# A small binder against an archaeal inosine-5'-monophosphate dehydrogenase

A methionine on a short helix sat at the centre of this site, offering a flexible, nonpolar side chain for a binder to surround. The target was inosine-5'-monophosphate dehydrogenase from Methanobacteriales, possibly just one domain of it, and the binder was a 63-residue miniprotein with five strands and one helix. All structures and outcomes described here were computed, and none came from an experiment.

Target sequence: MEMDTKVTVHDAMTSNVLTVGPQTSVADAALLMTRYKIGSLIVKSNSEPEGLITESDIISKVVSKDIKASKIAIEEIMTKNLISIHPGSELNEAARLMAKNNIRRLPVVNDGVLVGIITSTDVLMVSPELTDILVENARMENHNGQKGYSTGENLVPGVCEVCGNFMDYLEEVDGKYLCEECREEIEGE

Starting binder: SRTIVIAREGNEFRIYLQLPDGSYFSFLKPDASDRYIKLIAKQRKDYAKVYLYENGKLERIKV

A model of the two together, with the target as the first chain:
Amino acid sequence: MEMDTKVTVHDAMTSNVLTVGPQTSVADAALLMTRYKIGSLIVKSNSEPEGLITESDIISKVVSKDIKASKIAIEEIMTKNLISIHPGSELNEAARLMAKNNIRRLPVVNDGVLVGIITSTDVLMVSPELTDILVENARMENHNGQKGYSTGENLVPGVCEVCGNFMDYLEEVDGKYLCEECREEIEGE
Amino acid sequence: SRTIVIAREGNEFRIYLQLPDGSYFSFLKPDASDRYIKLIAKQRKDYAKVYLYENGKLERIKV
Repeated sequence: MEMDTKVTVHDAMTSNVLTVGPQTSVADAALLMTRYKIGSLIVKSNSEPEGLITESDIISKVVSKDIKASKIAIEEIMTKNLISIHPGSELNEAARLMAKNNIRRLPVVNDGVLVGIITSTDVLMVSPELTDILVENARMENHNGQKGYSTGENLVPGVCEVCGNFMDYLEEVDGKYLCEECREEIEGE
Repeated sequence: SRTIVIAREGNEFRIYLQLPDGSYFSFLKPDASDRYIKLIAKQRKDYAKVYLYENGKLERIKV
């Protein structure tokens, strides 16, 4: 009688997967990683995934060897043993594979066809009990973090606790985060 | 976390997760589907208020 409420990989995955071709230069792959704030890219030539290139691959196989990133194709350094998961798998299985293999992005493959990507962030966002892990990782990030830029100062974006508007700047007043207008109203000026 | 905002930025989405200190951790979700957005709201309904921000308008997501 009770319906299955288990979360599957399909429920949490991104279906529009950013991929690159095997002839893409390492420099162009790195630009995409930087632009999209992702640590790896799936390499695909047709419907089938062929490999994975990571920031670690670029550092260890290109940068550390002082090779010009514009002169080398990702197929020359990519990981060809692609670890993947089925879209019908439970989300916890994705988490286990990520931990076991020390990876943060997992291609979702159905019958040899790339159908999506699931990330450690996707798992954490749909698993409220894991929020402390997500927060701790974000707080421990340095300049290599996945932290989105909100400000470099004391600006705090968010939802004002009085008016309910989403603002790019809030201040803390008496334990509440308020926009300028609501703060001024409470402070009576 | 207390507040989650799923904000459309051009053709992409950026998800803002409020941390205990009031600041936000964010990341891109290039094709945040209605399914994904509702899943977030459903799974976190007892932990956070989840909003969709589009075209300057903020709407609470209820499930």

In the starting model, the binder's helix and part of its sheet met around that methionine, the target's Met125. Elsewhere the sheet reached the target's Val159 and Phe166, while binder Lys29 and Arg35 paired with target Asp122 and Asp11. Each variant was compared with its parent, the best design up to that point. Edits always refer to binder residues.

## The binder's helix

Tyr36Phe ranked worse than the starting design. Either ring rested against the target's Ala12, and the lost hydroxyl had no identified hydrogen bond to the target. Binder Arg35, next door, lost its packing against target His10 and Asp11, although new contacts appeared in the sheet. The hydroxyl may have helped settle this end of the helix, but the contacts at position 36 did not explain the result. Tyr36 stayed.

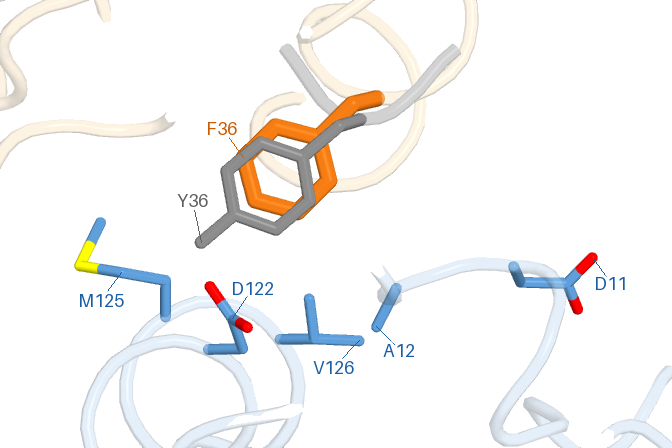
Tyr36Phe near target Asp11, Ala12, Asp122, Met125 and Val126, with the old side chain in gray, the new one in orange and target residues in blue. Throughout, dashed lines are the polar contacts of just the one model drawn; the text counts only contacts that most of the models share.

Ile40Phe was predicted to be strongly deleterious. The isoleucine had lain directly against the target's Met125, and with phenylalanine there the complex could no longer be modelled reliably. Both residues are hydrophobic, so the likely problem was size and shape, with too little room for a rigid ring. The starting design remained the parent.

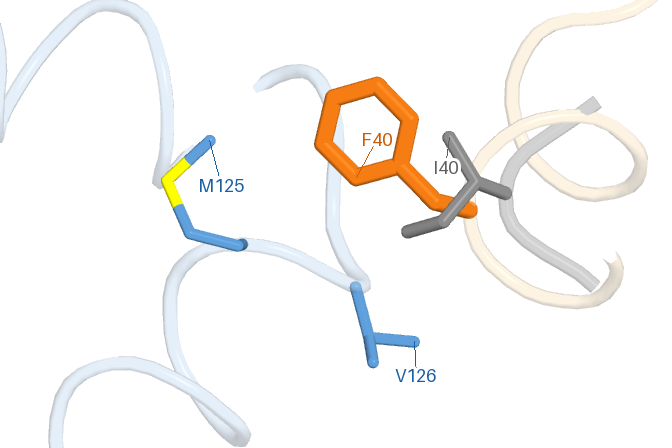
Ile40Phe beside target Met125 and Val126.

## The face of the sheet

Phe25Leu scored above the parent. On the third strand, the phenylalanine had touched target Leu134, Ala138, Gln146 and Lys147, whereas the leucine met Val135. Binder Ile15 also reached Met125, and binder Lys42 formed a salt bridge with target Asp4. A smaller aliphatic side chain may have let the sheet sit more comfortably against the target helix, even though it gave up the ring's wider reach. Leu25 was carried forward.

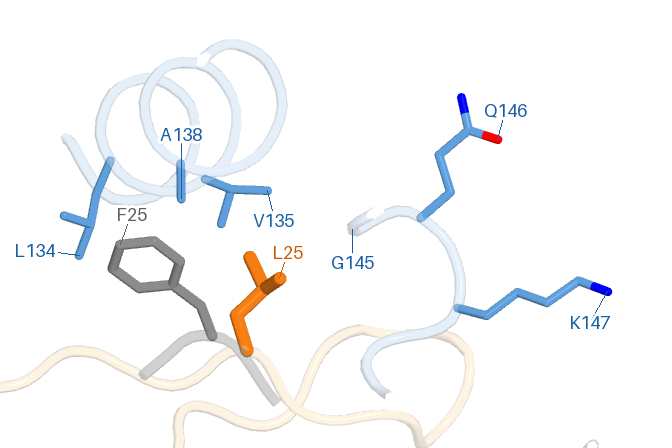
Phe25Leu among target Leu134, Val135, Ala138, Gly145, Gln146 and Lys147.

Ala7Val was predicted to be beneficial. The alanine, on the first strand, had made no consistent contact with the target, but valine reached the ring of target Phe166. Valine suits a strand, and its extra methyl groups plausibly filled out the hydrophobic patch around that ring. The recently gained salt bridge from binder Lys42 disappeared, which suggested it was dispensable. This variant became the parent.

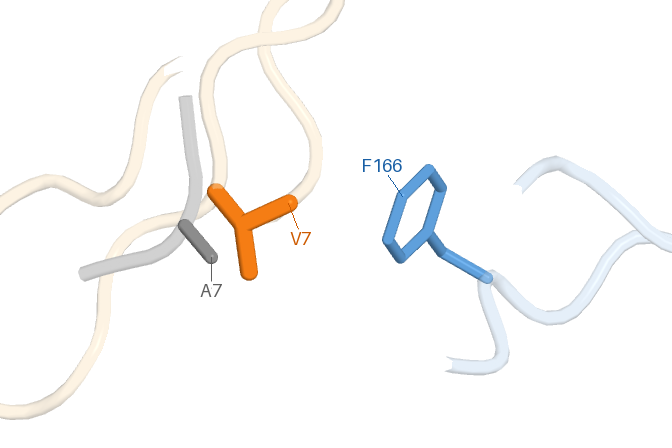
Ala7Val next to target Phe166.

## The helix and third strand around the central methionine

The variant combining Leu28Ile, Ile40Val and Arg44Asn was expected to be a stronger binder than its parent. Position 28 had no lasting target contact before or after, and Val40 kept the isoleucine's contact with target Met125. Asn44, like the arginine, hydrogen-bonded to the backbone of Met125 and lay against Pro128, but it gave up a hydrogen bond to Thr131.

The binder also settled into a different position. Its Ile4 now met Met125, and its Leu17 met both Leu124 and Met125, while its Leu25 left Val135 and its Phe27 left Leu134 and Ala138. Shorter side chains on the helix may have allowed the sheet to close around the methionine, though no single edit could be credited. All three were kept.

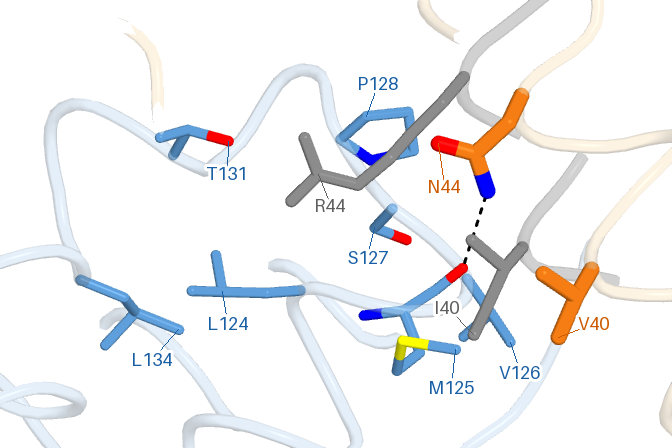
Arg44Asn and Ile40Val with target Leu124, Met125, Val126, Ser127, Pro128, Thr131 and Leu134.

Leu25Met, Lys29Leu and Tyr53Leu together ranked far worse. No dependable arrangement of the complex emerged, so only the old contacts could be read. In the parent, Leu25 now lay against target Ala138 and Arg139, and Tyr53 against Phe166. Lys29 formed a salt bridge with target Asp122 and hydrogen bonds to Thr14 and the backbone of Ala12. Leucine can make none of those polar interactions, so Lys29Leu was a natural suspect, but the other edits could have contributed. None was retained.

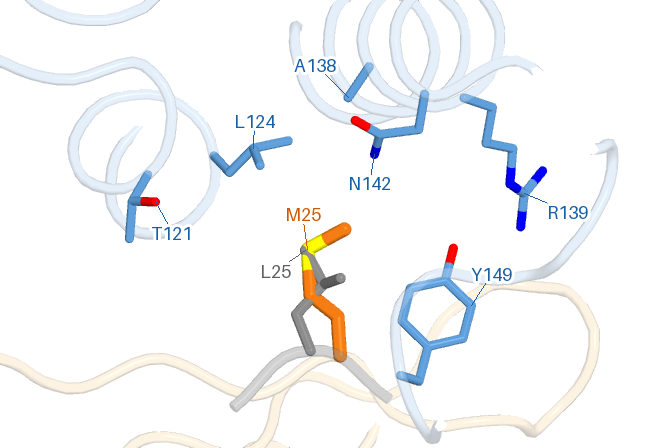
Leu25Met near target Thr121, Leu124, Ala138, Arg139, Asn142 and Tyr149.

## The hydrophobic patches on either flank

With Leu58Phe, the design scored far below its parent. Leucine on the fifth strand had touched target Phe166. The phenylalanine touched both Phe166 and Val159, but the binder moved, and its Leu39 picked up the target's Val7. The larger ring may have won its extra contact by pushing the rest of the interface out of its preferred fit. Leu58 was left in place.

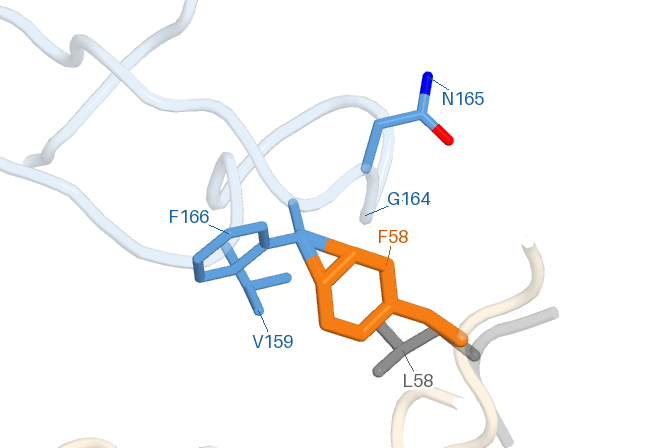
Leu58Phe beside target Val159, Gly164, Asn165 and Phe166.

Leu39Gln was expected to give a weaker binder. On the helix, leucine had rested against target Asp11 and Val126, while glutamine touched the target's Val7 instead. Binder Gln43, one turn along, lost its hydrogen bond to the backbone of Val126. A polar amide was probably a poor substitute for leucine as cover for that valine, and the edit was dropped.

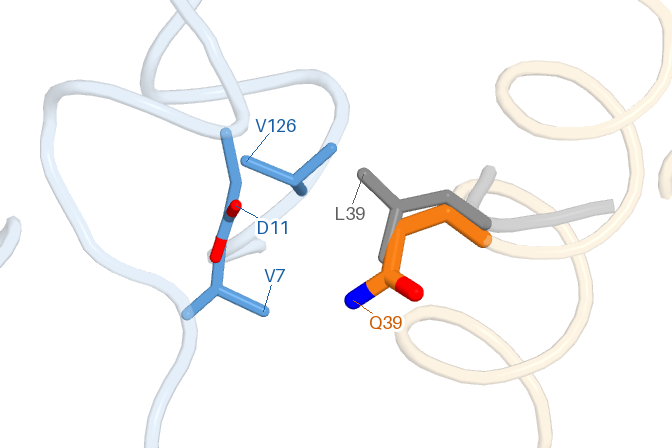
Leu39Gln with target Val7, Asp11 and Val126.

Tyr53Phe was predicted to be neutral. The tyrosine on the fourth strand had leaned against target Phe166, and the phenylalanine only grazed it. Neither the hydroxyl nor a snug contact from this position seemed to matter much, perhaps because binder Val5, Val7, Tyr16 and Leu58 also covered that ring. The parent kept its tyrosine.

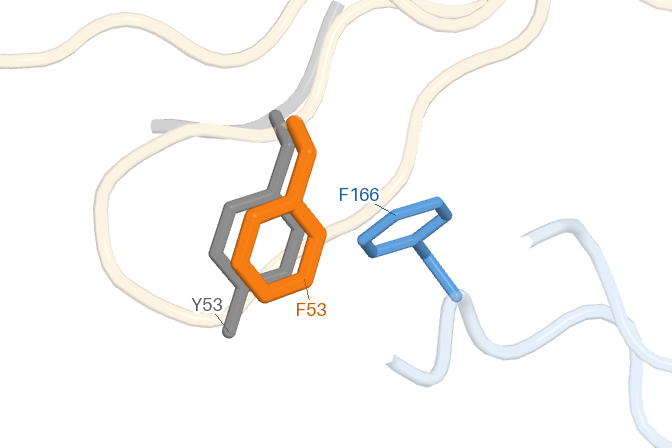
Tyr53Phe next to target Phe166.

## The middle strands and the loop after the helix

A variant carrying Tyr16Trp, Val40Leu and Tyr47Trp ranked far worse than the parent. Tyr16 had fitted against target Pro157 and Phe166, but tryptophan made only glancing contact with them. Leu40 still met Met125, and Trp47 still met Pro128 and Glu129. The binder was displaced, however: its Tyr36 and Leu39 gained contacts, while its Ile4 and Leu17 lost Met125 and Leu17 also lost Leu124. Added bulk probably pried the sheet away from the centre, although which edit did so was unresolved. All three were discarded.

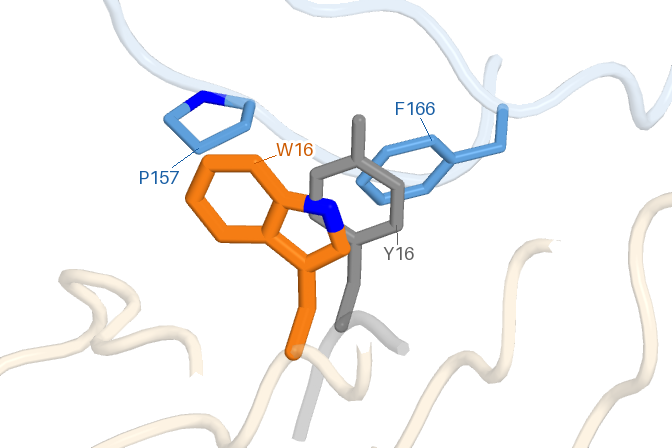
Tyr16Trp beside target Pro157 and Phe166.

Ser23Asn scored about level with the parent. The serine had hydrogen-bonded to target Arg139, and the asparagine found no stable partner. That bond apparently contributed little, as is common where water can readily replace a polar contact. Ser23 remained.

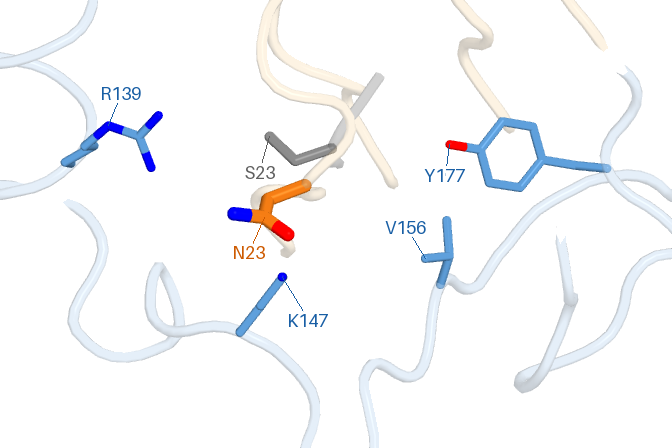
Ser23Asn near target Arg139, Lys147, Val156 and Tyr177.

The combination of Tyr16Leu, Leu19Tyr and Tyr47Ile was predicted to be highly deleterious. Leu16 kept target Pro157 but lost Phe166, Tyr19 failed to hold the leucine's contact with Val135, and Ile47 kept Pro128 but lost Glu129. As the binder repositioned, its Leu17, Pro20 and Leu25 also came away from target Leu124, Thr131 and Ala138, respectively. The damage was spread too widely to assign to one edit, and the parent was unchanged.

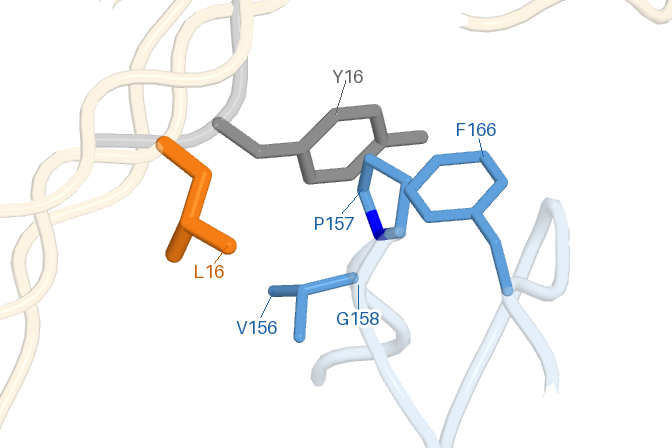
Tyr16Leu with target Val156, Pro157, Gly158 and Phe166.

## The rim of the interface

Asp21Phe ranked worse. The aspartate, in the loop between the second and third strands, had formed a salt bridge with target Arg139, whereas phenylalanine made no persistent target contact. A new hydrogen bond from binder Arg2 to target Thr131 did not make up the difference. The edit seemed to trade a useful charge pair for an unpartnered hydrophobic ring, and it was not adopted.

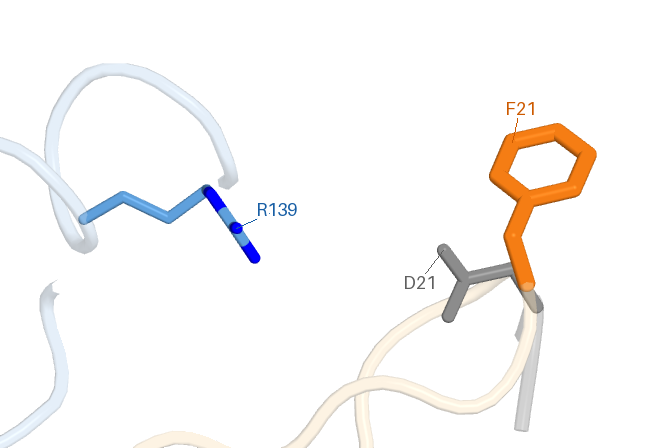
Asp21Phe beside target Arg139.

For Pro30Leu, the expectation was a weaker binder. Proline had sat against target Thr14, while leucine merely brushed Thr14 and Asn16. Proline also restricts the backbone, so it may have helped position the neighbouring binder Lys29. Pro30 was retained.

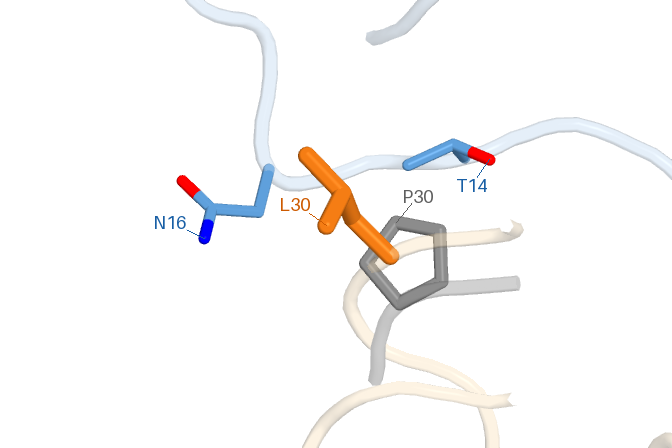
Pro30Leu near target Thr14 and Asn16.

Ile4Leu, Tyr24Thr and Tyr47Ser, made together, scored far below the parent. Leu4 still touched target Met125, and Thr24 lost what had been only a marginal contact with Val159. Ser47 scarcely reached Pro128, where the tyrosine had covered both Pro128 and Glu129. The binder's placement changed too, with its Asn44 leaving Pro128 and its Leu17 leaving Leu124. Uncovering the proline was a plausible cause, though not an isolated one, and these edits were set aside.

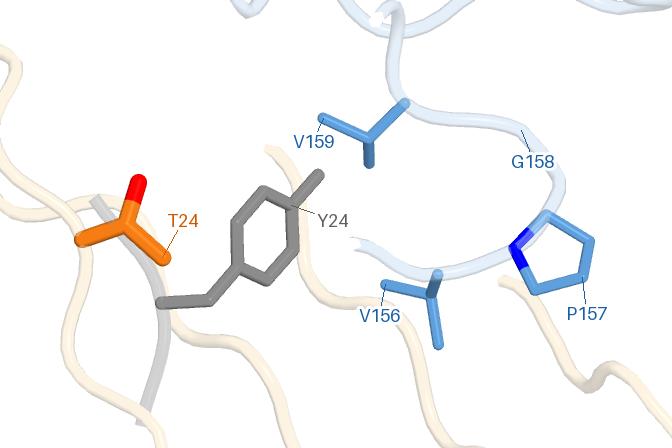
Tyr24Thr near target Val156, Pro157, Gly158 and Val159.

## The resulting complex

The best design carried Ala7Val, Phe25Leu, Leu28Ile, Ile40Val and Arg44Asn. It ranked far better than the starting design, and its interface was predicted with confidence.

Final binder: SRTIVIVREGNEFRIYLQLPDGSYLSFIKPDASDRYIKLVAKQNKDYAKVYLYENGKLERIKV

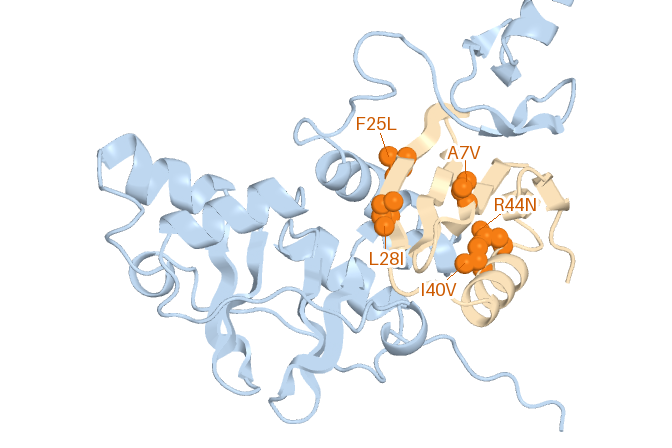
The whole final complex, with the target in pale blue, the binder in pale orange and the side chains that differ from the start as orange spheres.

## What the target asked of a binder

The predictions favored a close hydrophobic enclosure of target Met125, built from binder Ile4, Ile15, Leu17, Phe27 and a compact, beta-branched residue at position 40. Beside it, binder Asn44 and Gln43 supplied hydrogen bonds to the target backbone. Leucine was preferred over phenylalanine at binder position 25 and over glutamine at 39. Around target Phe166, valine at binder position 7 and leucine at 58 did best, while 53 accepted either tyrosine or phenylalanine.

At the edges, the models favored keeping binder Asp21 opposite target Arg139, along with binder Pro30 and Tyr36. Binder Lys29, paired with target Asp122, also looked worth preserving, as did the tyrosines at 16 and 47, although these were only ever changed alongside other residues. The clearest thing to avoid was extra aromatic bulk at positions 40 and 58, where a single phenylalanine was enough to lower predicted binding sharply.